Client: How does a binder cover exposed aromatic rings while also satisfying the charged side chains beside them? That is the problem at this site on a chalcone isomerase family protein from Fastidiosibacteraceae.

The target is: MLKLYRQFLLFALSLFIFCCGHLYANTTSFSKVEKQNPQLVGKILYTYWFWDVYYAALYAPTKDFSWQRSFFLKLTYLRDFSAKSIIEETIEQMASQTPKNNNDDLKKWQNQLQNIFPDIKKNQSLIGYYDGKQRTLFFTGQGRYLGQVDSLAFSKSFFAIWLSDQSENLELSRQLRGLK

The starting two-helix minibinder is: NREIRRKLRLLGIPLSMLYEDFGEQMADAREEGEPLEVHREIYDDFMFKKSFLEAELRRVLAMQ

Backbone model:
Amino acid sequence: MLKLYRQFLLFALSLFIFCCGHLYANTTSFSKVEKQNPQLVGKILYTYWFWDVYYAALYAPTKDFSWQRSFFLKLTYLRDFSAKSIIEETIEQMASQTPKNNNDDLKKWQNQLQNIFPDIKKNQSLIGYYDGKQRTLFFTGQGRYLGQVDSLAFSKSFFAIWLSDQSENLELSRQLRGLK
Amino acid sequence: NREIRRKLRLLGIPLSMLYEDFGEQMADAREEGEPLEVHREIYDDFMFKKSFLEAELRRVLAMQ
């Protein structure tokens, strides 16, 4: 009897948290960006060795990619990944591709991302939005706000993983940016 | 050597995926009652991919 009530209470609390989080997410959600009719610039499939890892899709105000305008990158994962795993790979890529990032900045950003990135299940998405000025905002695939990093250095280094000529896979980076 | 340790860690990811997928494929084939040739194909594919990952591991270790 008590065990059934405890499990029911935990399930009911989970539904309550979900409903409150959903309502809160709608007040700070991605809807304002969606109303600007963002254009698909490019979409790629990232493969590592023998496995498909995620789709990446770049959206911007026009099909011409520019760092001087807002854009967002939507990653749709094809396997489960922990938040820890995603963050560690992100920070490592930022360190490798932007050598001027010092260790203090990388550690600060790692700590900030630990409060932002969720665990991702297969077919779930993570959205990174660059405001065209200095900030990166993160959302779930459904548009619920996850957090932000108010740093131009972070924003440039983070999106450079996919959107620069220093990308580990230049061909995919060019395809994603709508370049030939 | 930090770069060698990085390369070794990055090989752990595909090795883990390989063994996970092999285990799932063999369990599914057993559950579905698939014929022996299906089990052999799963094993052969696993061994093929494993040989590539082991060759890369040997290459990275040889960089020391």

Consultant: The target presents aromatic Tyr48, Trp49, Phe50, Trp51 and Phe81, a basic Arg79, and acidic Glu88, Glu89, Glu92 and Glu168. All structures and binding effects here are computed, not measured.

Client: Binder Lys7, in the first helix, has no steady target contact. Is K7R predicted to favour binding or disfavour it?

Consultant: Neither, it seems. Arginine keeps the charge and also makes no lasting contact, so the starting design remains the baseline.

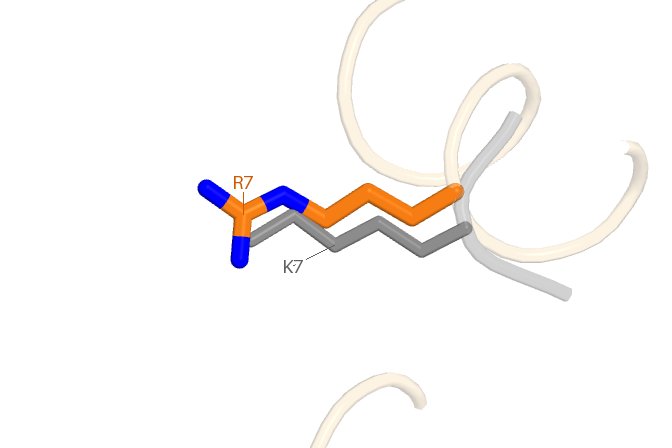
K7R, with no target residue near enough to draw; close-ups show old side chains in gray, new ones in orange and target residues in blue. Throughout, dashed lines are the polar contacts of just the one model drawn; the discussion ignores those that don't recur across predictions.

Client: Binder Met17 rests against target Trp51, Arg79 and Phe81. With M17E, would you expect a stronger or weaker binder?

Consultant: Much weaker in the prediction, with no reliable placement on the target. Burying a carboxylate against aromatic rings probably costs more than Arg79 could repay. Met17 stays.

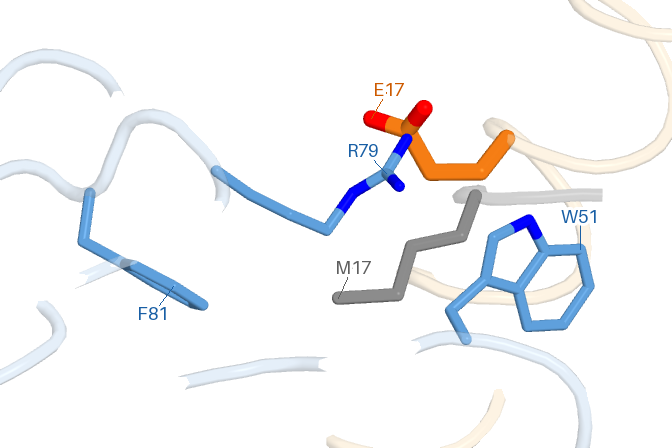
M17E with target Trp51, Arg79 and Phe81.

Client: Take R6Y, R9Y, L11M and D21I together. Binder Arg6 touches target Glu92, Arg9 pairs with it, Leu11 meets Trp49, and Asp21 bonds to Trp51 and Arg79. Which way does modelled binding move?

Consultant: Sharply downward, and the docking becomes uncertain. Losing salt bridges and a hydrogen bond could explain it, but no mutation is isolated. The set is dropped.

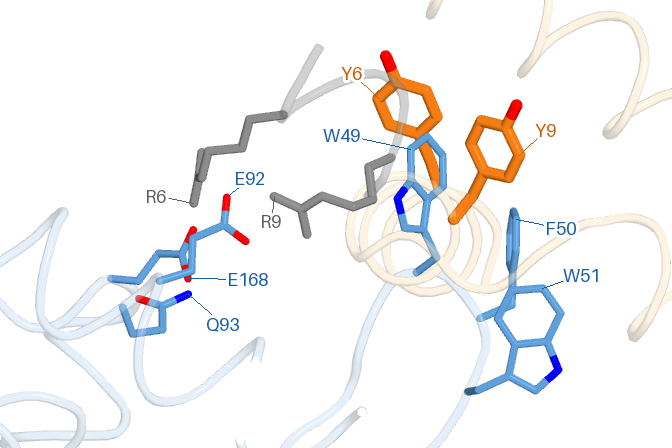
R6Y and R9Y laid onto the earlier pose, with target residues including Glu92, Gln93 and Glu168.

Client: Binder Lys49, in the second helix, lies against target Phe50. Does K49M favour predicted binding?

Consultant: It strongly disfavours it, leaving no dependable pose. Methionine keeps a long chain but removes the charge, so lysine's amine may matter, perhaps through attraction to the ring. Lys49 stays.

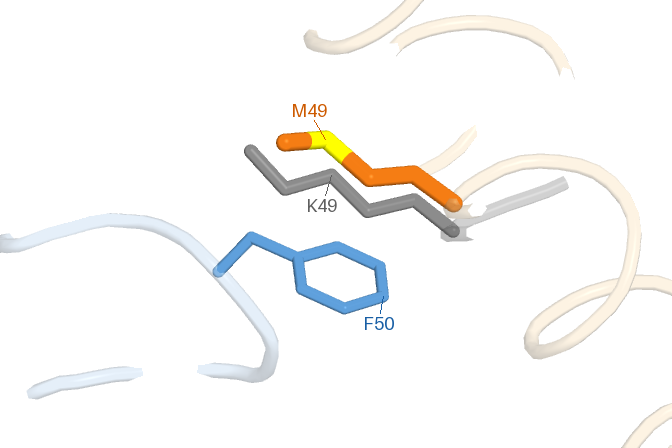
K49M with target Phe50.

Client: Consider L10D, M17L, L18F and L53F. Binder Leu10 hydrogen-bonds through its backbone to target Tyr48, Met17 and Leu18 touch Trp51, and Leu53 touches Trp49. Stronger or weaker?

Consultant: Predicted to be far weaker, with no trustworthy placement. The new acid or the reshaped hydrophobic surface might be responsible. None is kept.

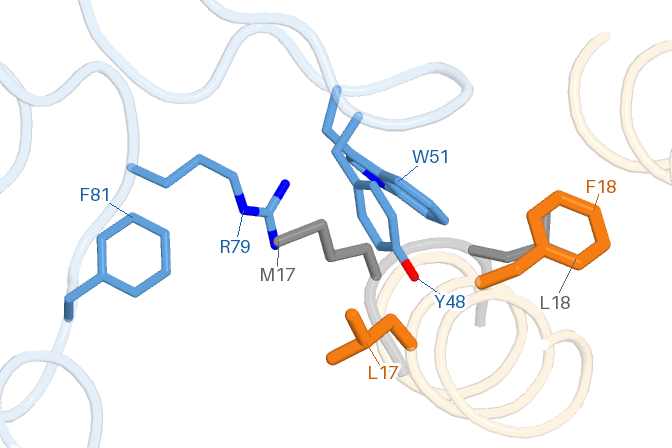
M17L and L18F with target Tyr48, Trp51, Arg79 and Phe81.

Client: For L10H alone, at the binder residue whose backbone bonds to target Tyr48, what is the computed direction?

Consultant: No real change. Histidine preserves the bond, plausibly because it belongs to the main chain. Binder Leu53 gains target Phe50 while Met17 loses Phe81. The baseline stands.

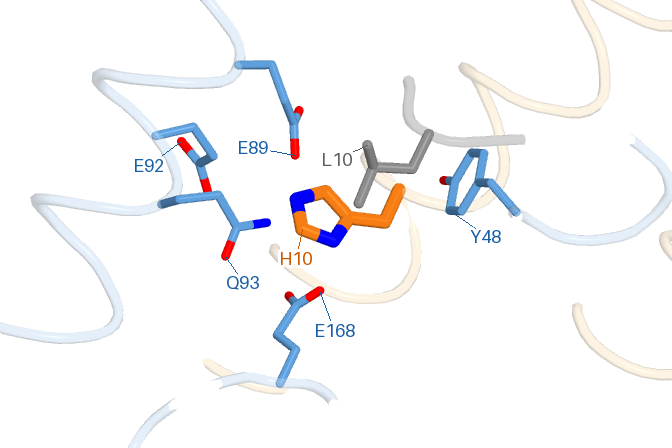
L10H with target residues including Tyr48, Glu89 and Glu92.

Client: This step combines I13F, P14K, M17W and F52V. Binder Ile13 touches target Tyr48; Pro14 touches Tyr48, Trp49 and Trp51; Met17 sits by Trp51, Arg79 and Phe81; and Phe52 meets Phe50. Is binding favoured?

Consultant: Disfavoured, the predictions say. Binder Phe13 shifts to target Phe81 and Ser85, Lys14 keeps proline's partners, Trp17 adds Val53, and Val52 moves to Trp49. Binder Leu10 loses its backbone bond and Leu11 its contact. The helix may be displaced, though no single mutation can be blamed. The set is discarded.

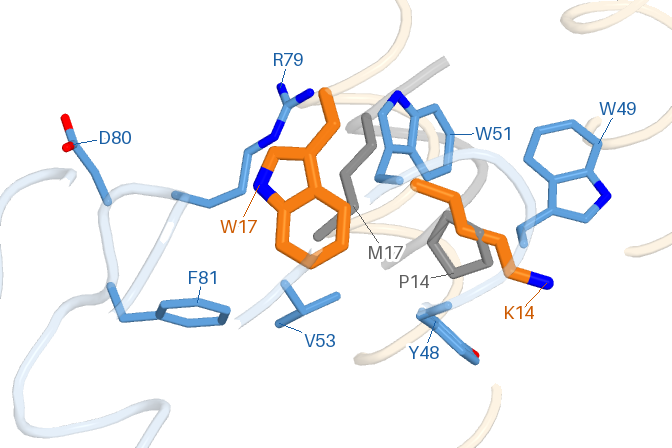
M17W and P14K with target residues including Tyr48, Trp51, Val53 and Phe81.

Client: With only M17W, replacing the methionine against target Trp51, Arg79 and Phe81, is the binder stronger or weaker?

Consultant: Far stronger, as modelled, and this becomes the baseline. Tryptophan keeps those partners and reaches target Val53, so its broad ring probably fills the patch better. Binder Arg2 now pairs with target Glu92, Arg6 with Glu89, and Phe48 meets Phe50, while Arg9 loses Glu92 and Ile13 loses Tyr48. The previous step's companion mutations apparently masked a useful change.

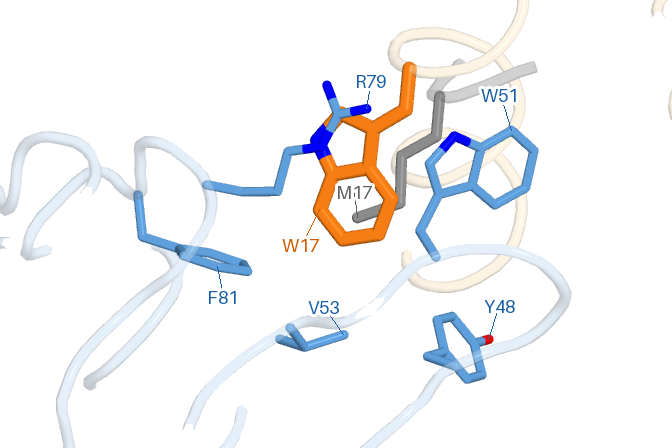
M17W with target Tyr48, Trp51, Val53, Arg79 and Phe81.

Client: Binder Trp17 spans target Trp51, Val53, Arg79 and Phe81. Where does W17F send predicted binding?

Consultant: Downward. Phenylalanine misses Val53, and the binder's arginines lose their Glu89 bridges, although Arg9 regains Glu92. Reach seems to matter beyond aromatic character. Trp17 stays.

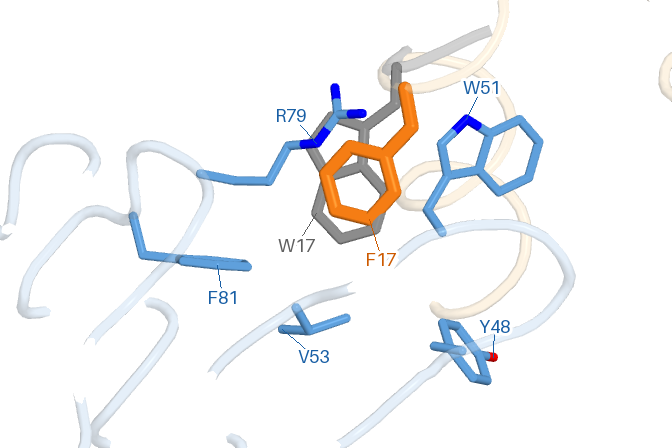
W17F with target Tyr48, Trp51, Val53, Arg79 and Phe81.

Client: Binder Lys7 still has no steady partner. On this baseline, is K7R expected to favour or disfavour binding?

Consultant: Neither, apparently. Arg7 finds no partner either. Binder Arg2 and Arg6 lose salt bridges while Arg9 gains one to target Glu92, suggesting these pairings shift easily. It is not kept.

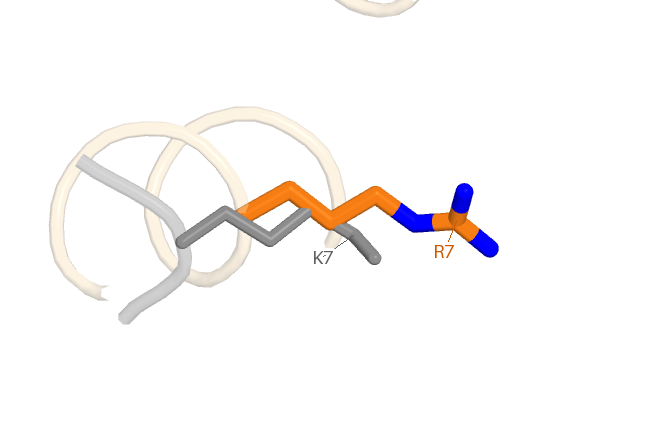
K7R, with no target residue close enough to show.

Client: What about R6T, P14R, F48D and K49Y? Binder Arg6 pairs with target Glu89 and Glu168, Pro14 sits against Tyr48, Trp49 and Trp51, and Phe48 and Lys49 flank Phe50. Stronger or weaker?

Consultant: Much weaker by prediction, without a credible pose. Lost charge pairs, crowding at binder position 14 or an acid beside target Phe50 could each contribute. The baseline holds.

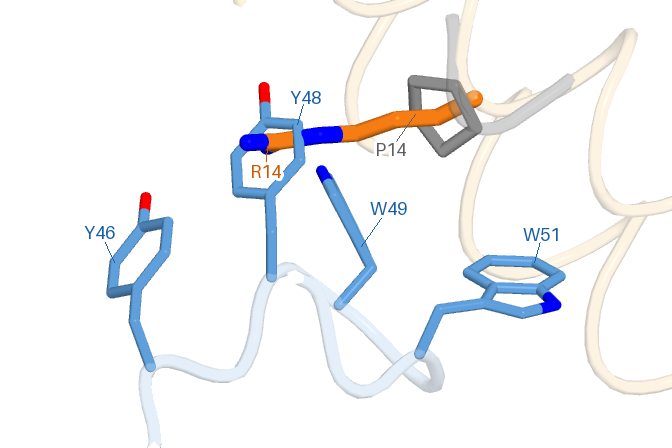
P14R laid onto the earlier pose, with target Tyr46, Tyr48, Trp49 and Trp51.

Client: Binder Arg9 forms salt bridges with target Glu88 and Glu89. Which way does R9H move computed binding?

Consultant: Neither way appreciably. Histidine only grazes Glu89, and binder Arg2 loses target Glu92. Such exposed bridges may add little individually, since water competes for them. Arg9 stays.

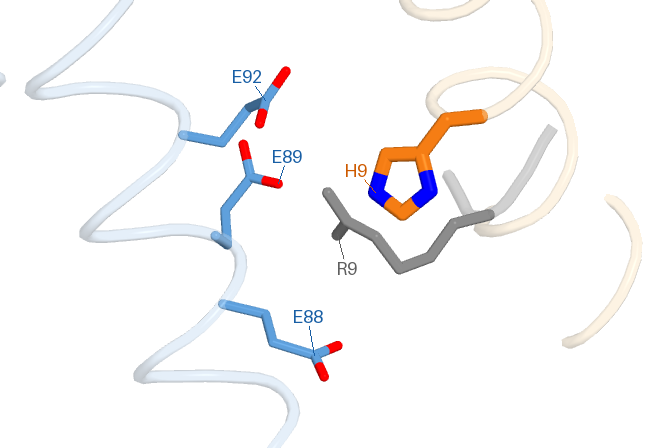
R9H with target Glu88, Glu89 and Glu92.

Client: Binder Pro14 contacts target Tyr48, Trp49 and Trp51. Does P14A favour binding or disfavour it?

Consultant: Favours it in the model, giving a new baseline. Alanine keeps both tryptophans. Binder Leu10 trades its backbone bond for packing against target Tyr48, and Phe52 gains Trp49. Alanine restores the backbone NH that proline lacks, probably steadying the helix while staying small.

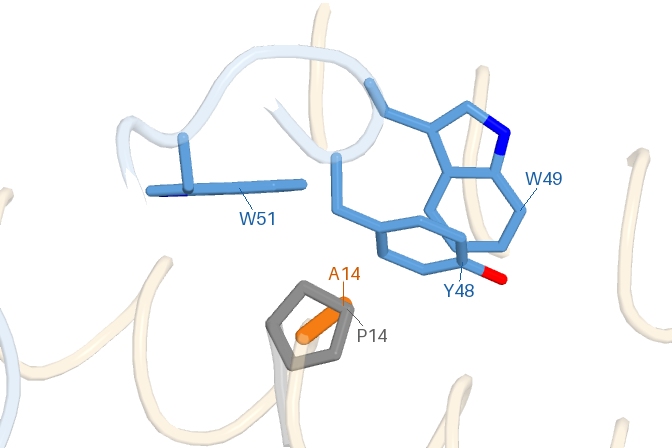
P14A with target Tyr48, Trp49 and Trp51.

Client: E32K, P35S, D44E and M63E alter binder residues without steady target contacts, including Pro35 in the loop. Stronger or weaker?

Consultant: Neither; predicted binding is comparable. The replacements also stay clear of the target, which likely explains it. They are not carried forward.

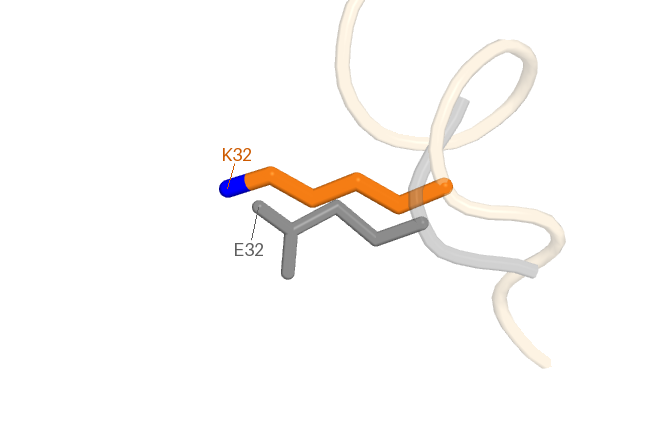
E32K, with no target residue within drawing range.

Client: Take L18A, D28E, H39F and F52K. Binder Leu18 touches target Trp51, Phe52 touches Trp49 and Phe50, and Asp28 and His39 have no steady contact. What is the direction?

Consultant: Upward: predicted binding improves, and the set is kept. Binder Ala18 still meets target Trp51, Lys52 retains only Phe50, and Glu28 and Phe39 remain off the interface. Binder Ala14 swaps Trp49 for Tyr48, and Glu3 comes near target Glu168, a like charge. The contacts don't clearly explain the gain, and no mutation can take individual credit.

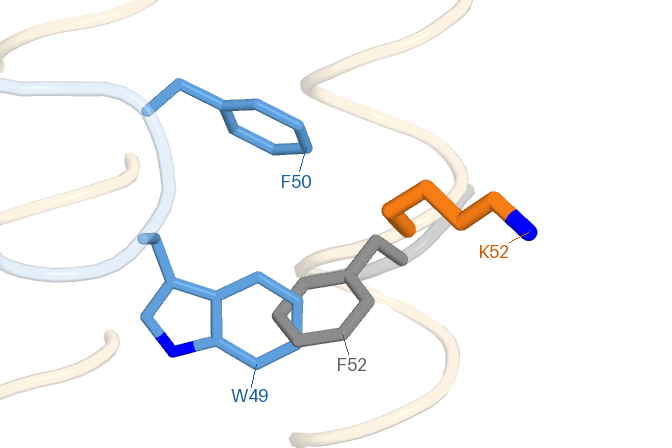
F52K with target Trp49 and Phe50.

Client: Which design comes out best overall?

Consultant: That one, carrying P14A, M17W, L18A, D28E, H39F and F52K. It has a confidently modelled interface and is predicted to bind far better than the start.

Its sequence is: NREIRRKLRLLGIALSWAYEDFGEQMAEAREEGEPLEVFREIYDDFMFKKSKLEAELRRVLAMQ

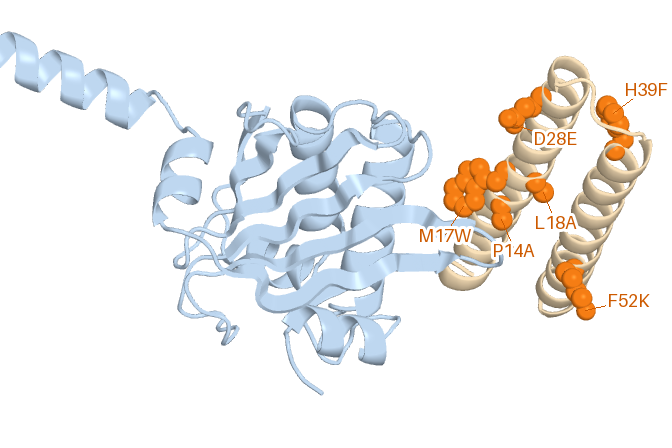
The final complex, with the target pale blue, the binder pale orange and side chains differing from the start as orange spheres.

Client: So what does this target want?

Consultant: The predictions favour a broad aromatic at binder position 17, with tryptophan covering target Trp51, Val53, Arg79 and Phe81, and a small, helix-friendly alanine at 14. Binder Leu11, Leu53 and Glu56 lie against target Trp49, while Phe48, Lys49 and Lys52 surround Phe50.

At the edges, the best model matches charges: binder Glu20 and Asp21 meet target Arg79, and Arg2, Arg6 and Arg9 face the glutamates, though individual arginine bridges seem dispensable.

The predictions argue against an acid or a smaller ring at binder position 17, and against replacing Lys49 with methionine. Long basic residues at 14 are suspect too, but appear only alongside other mutations.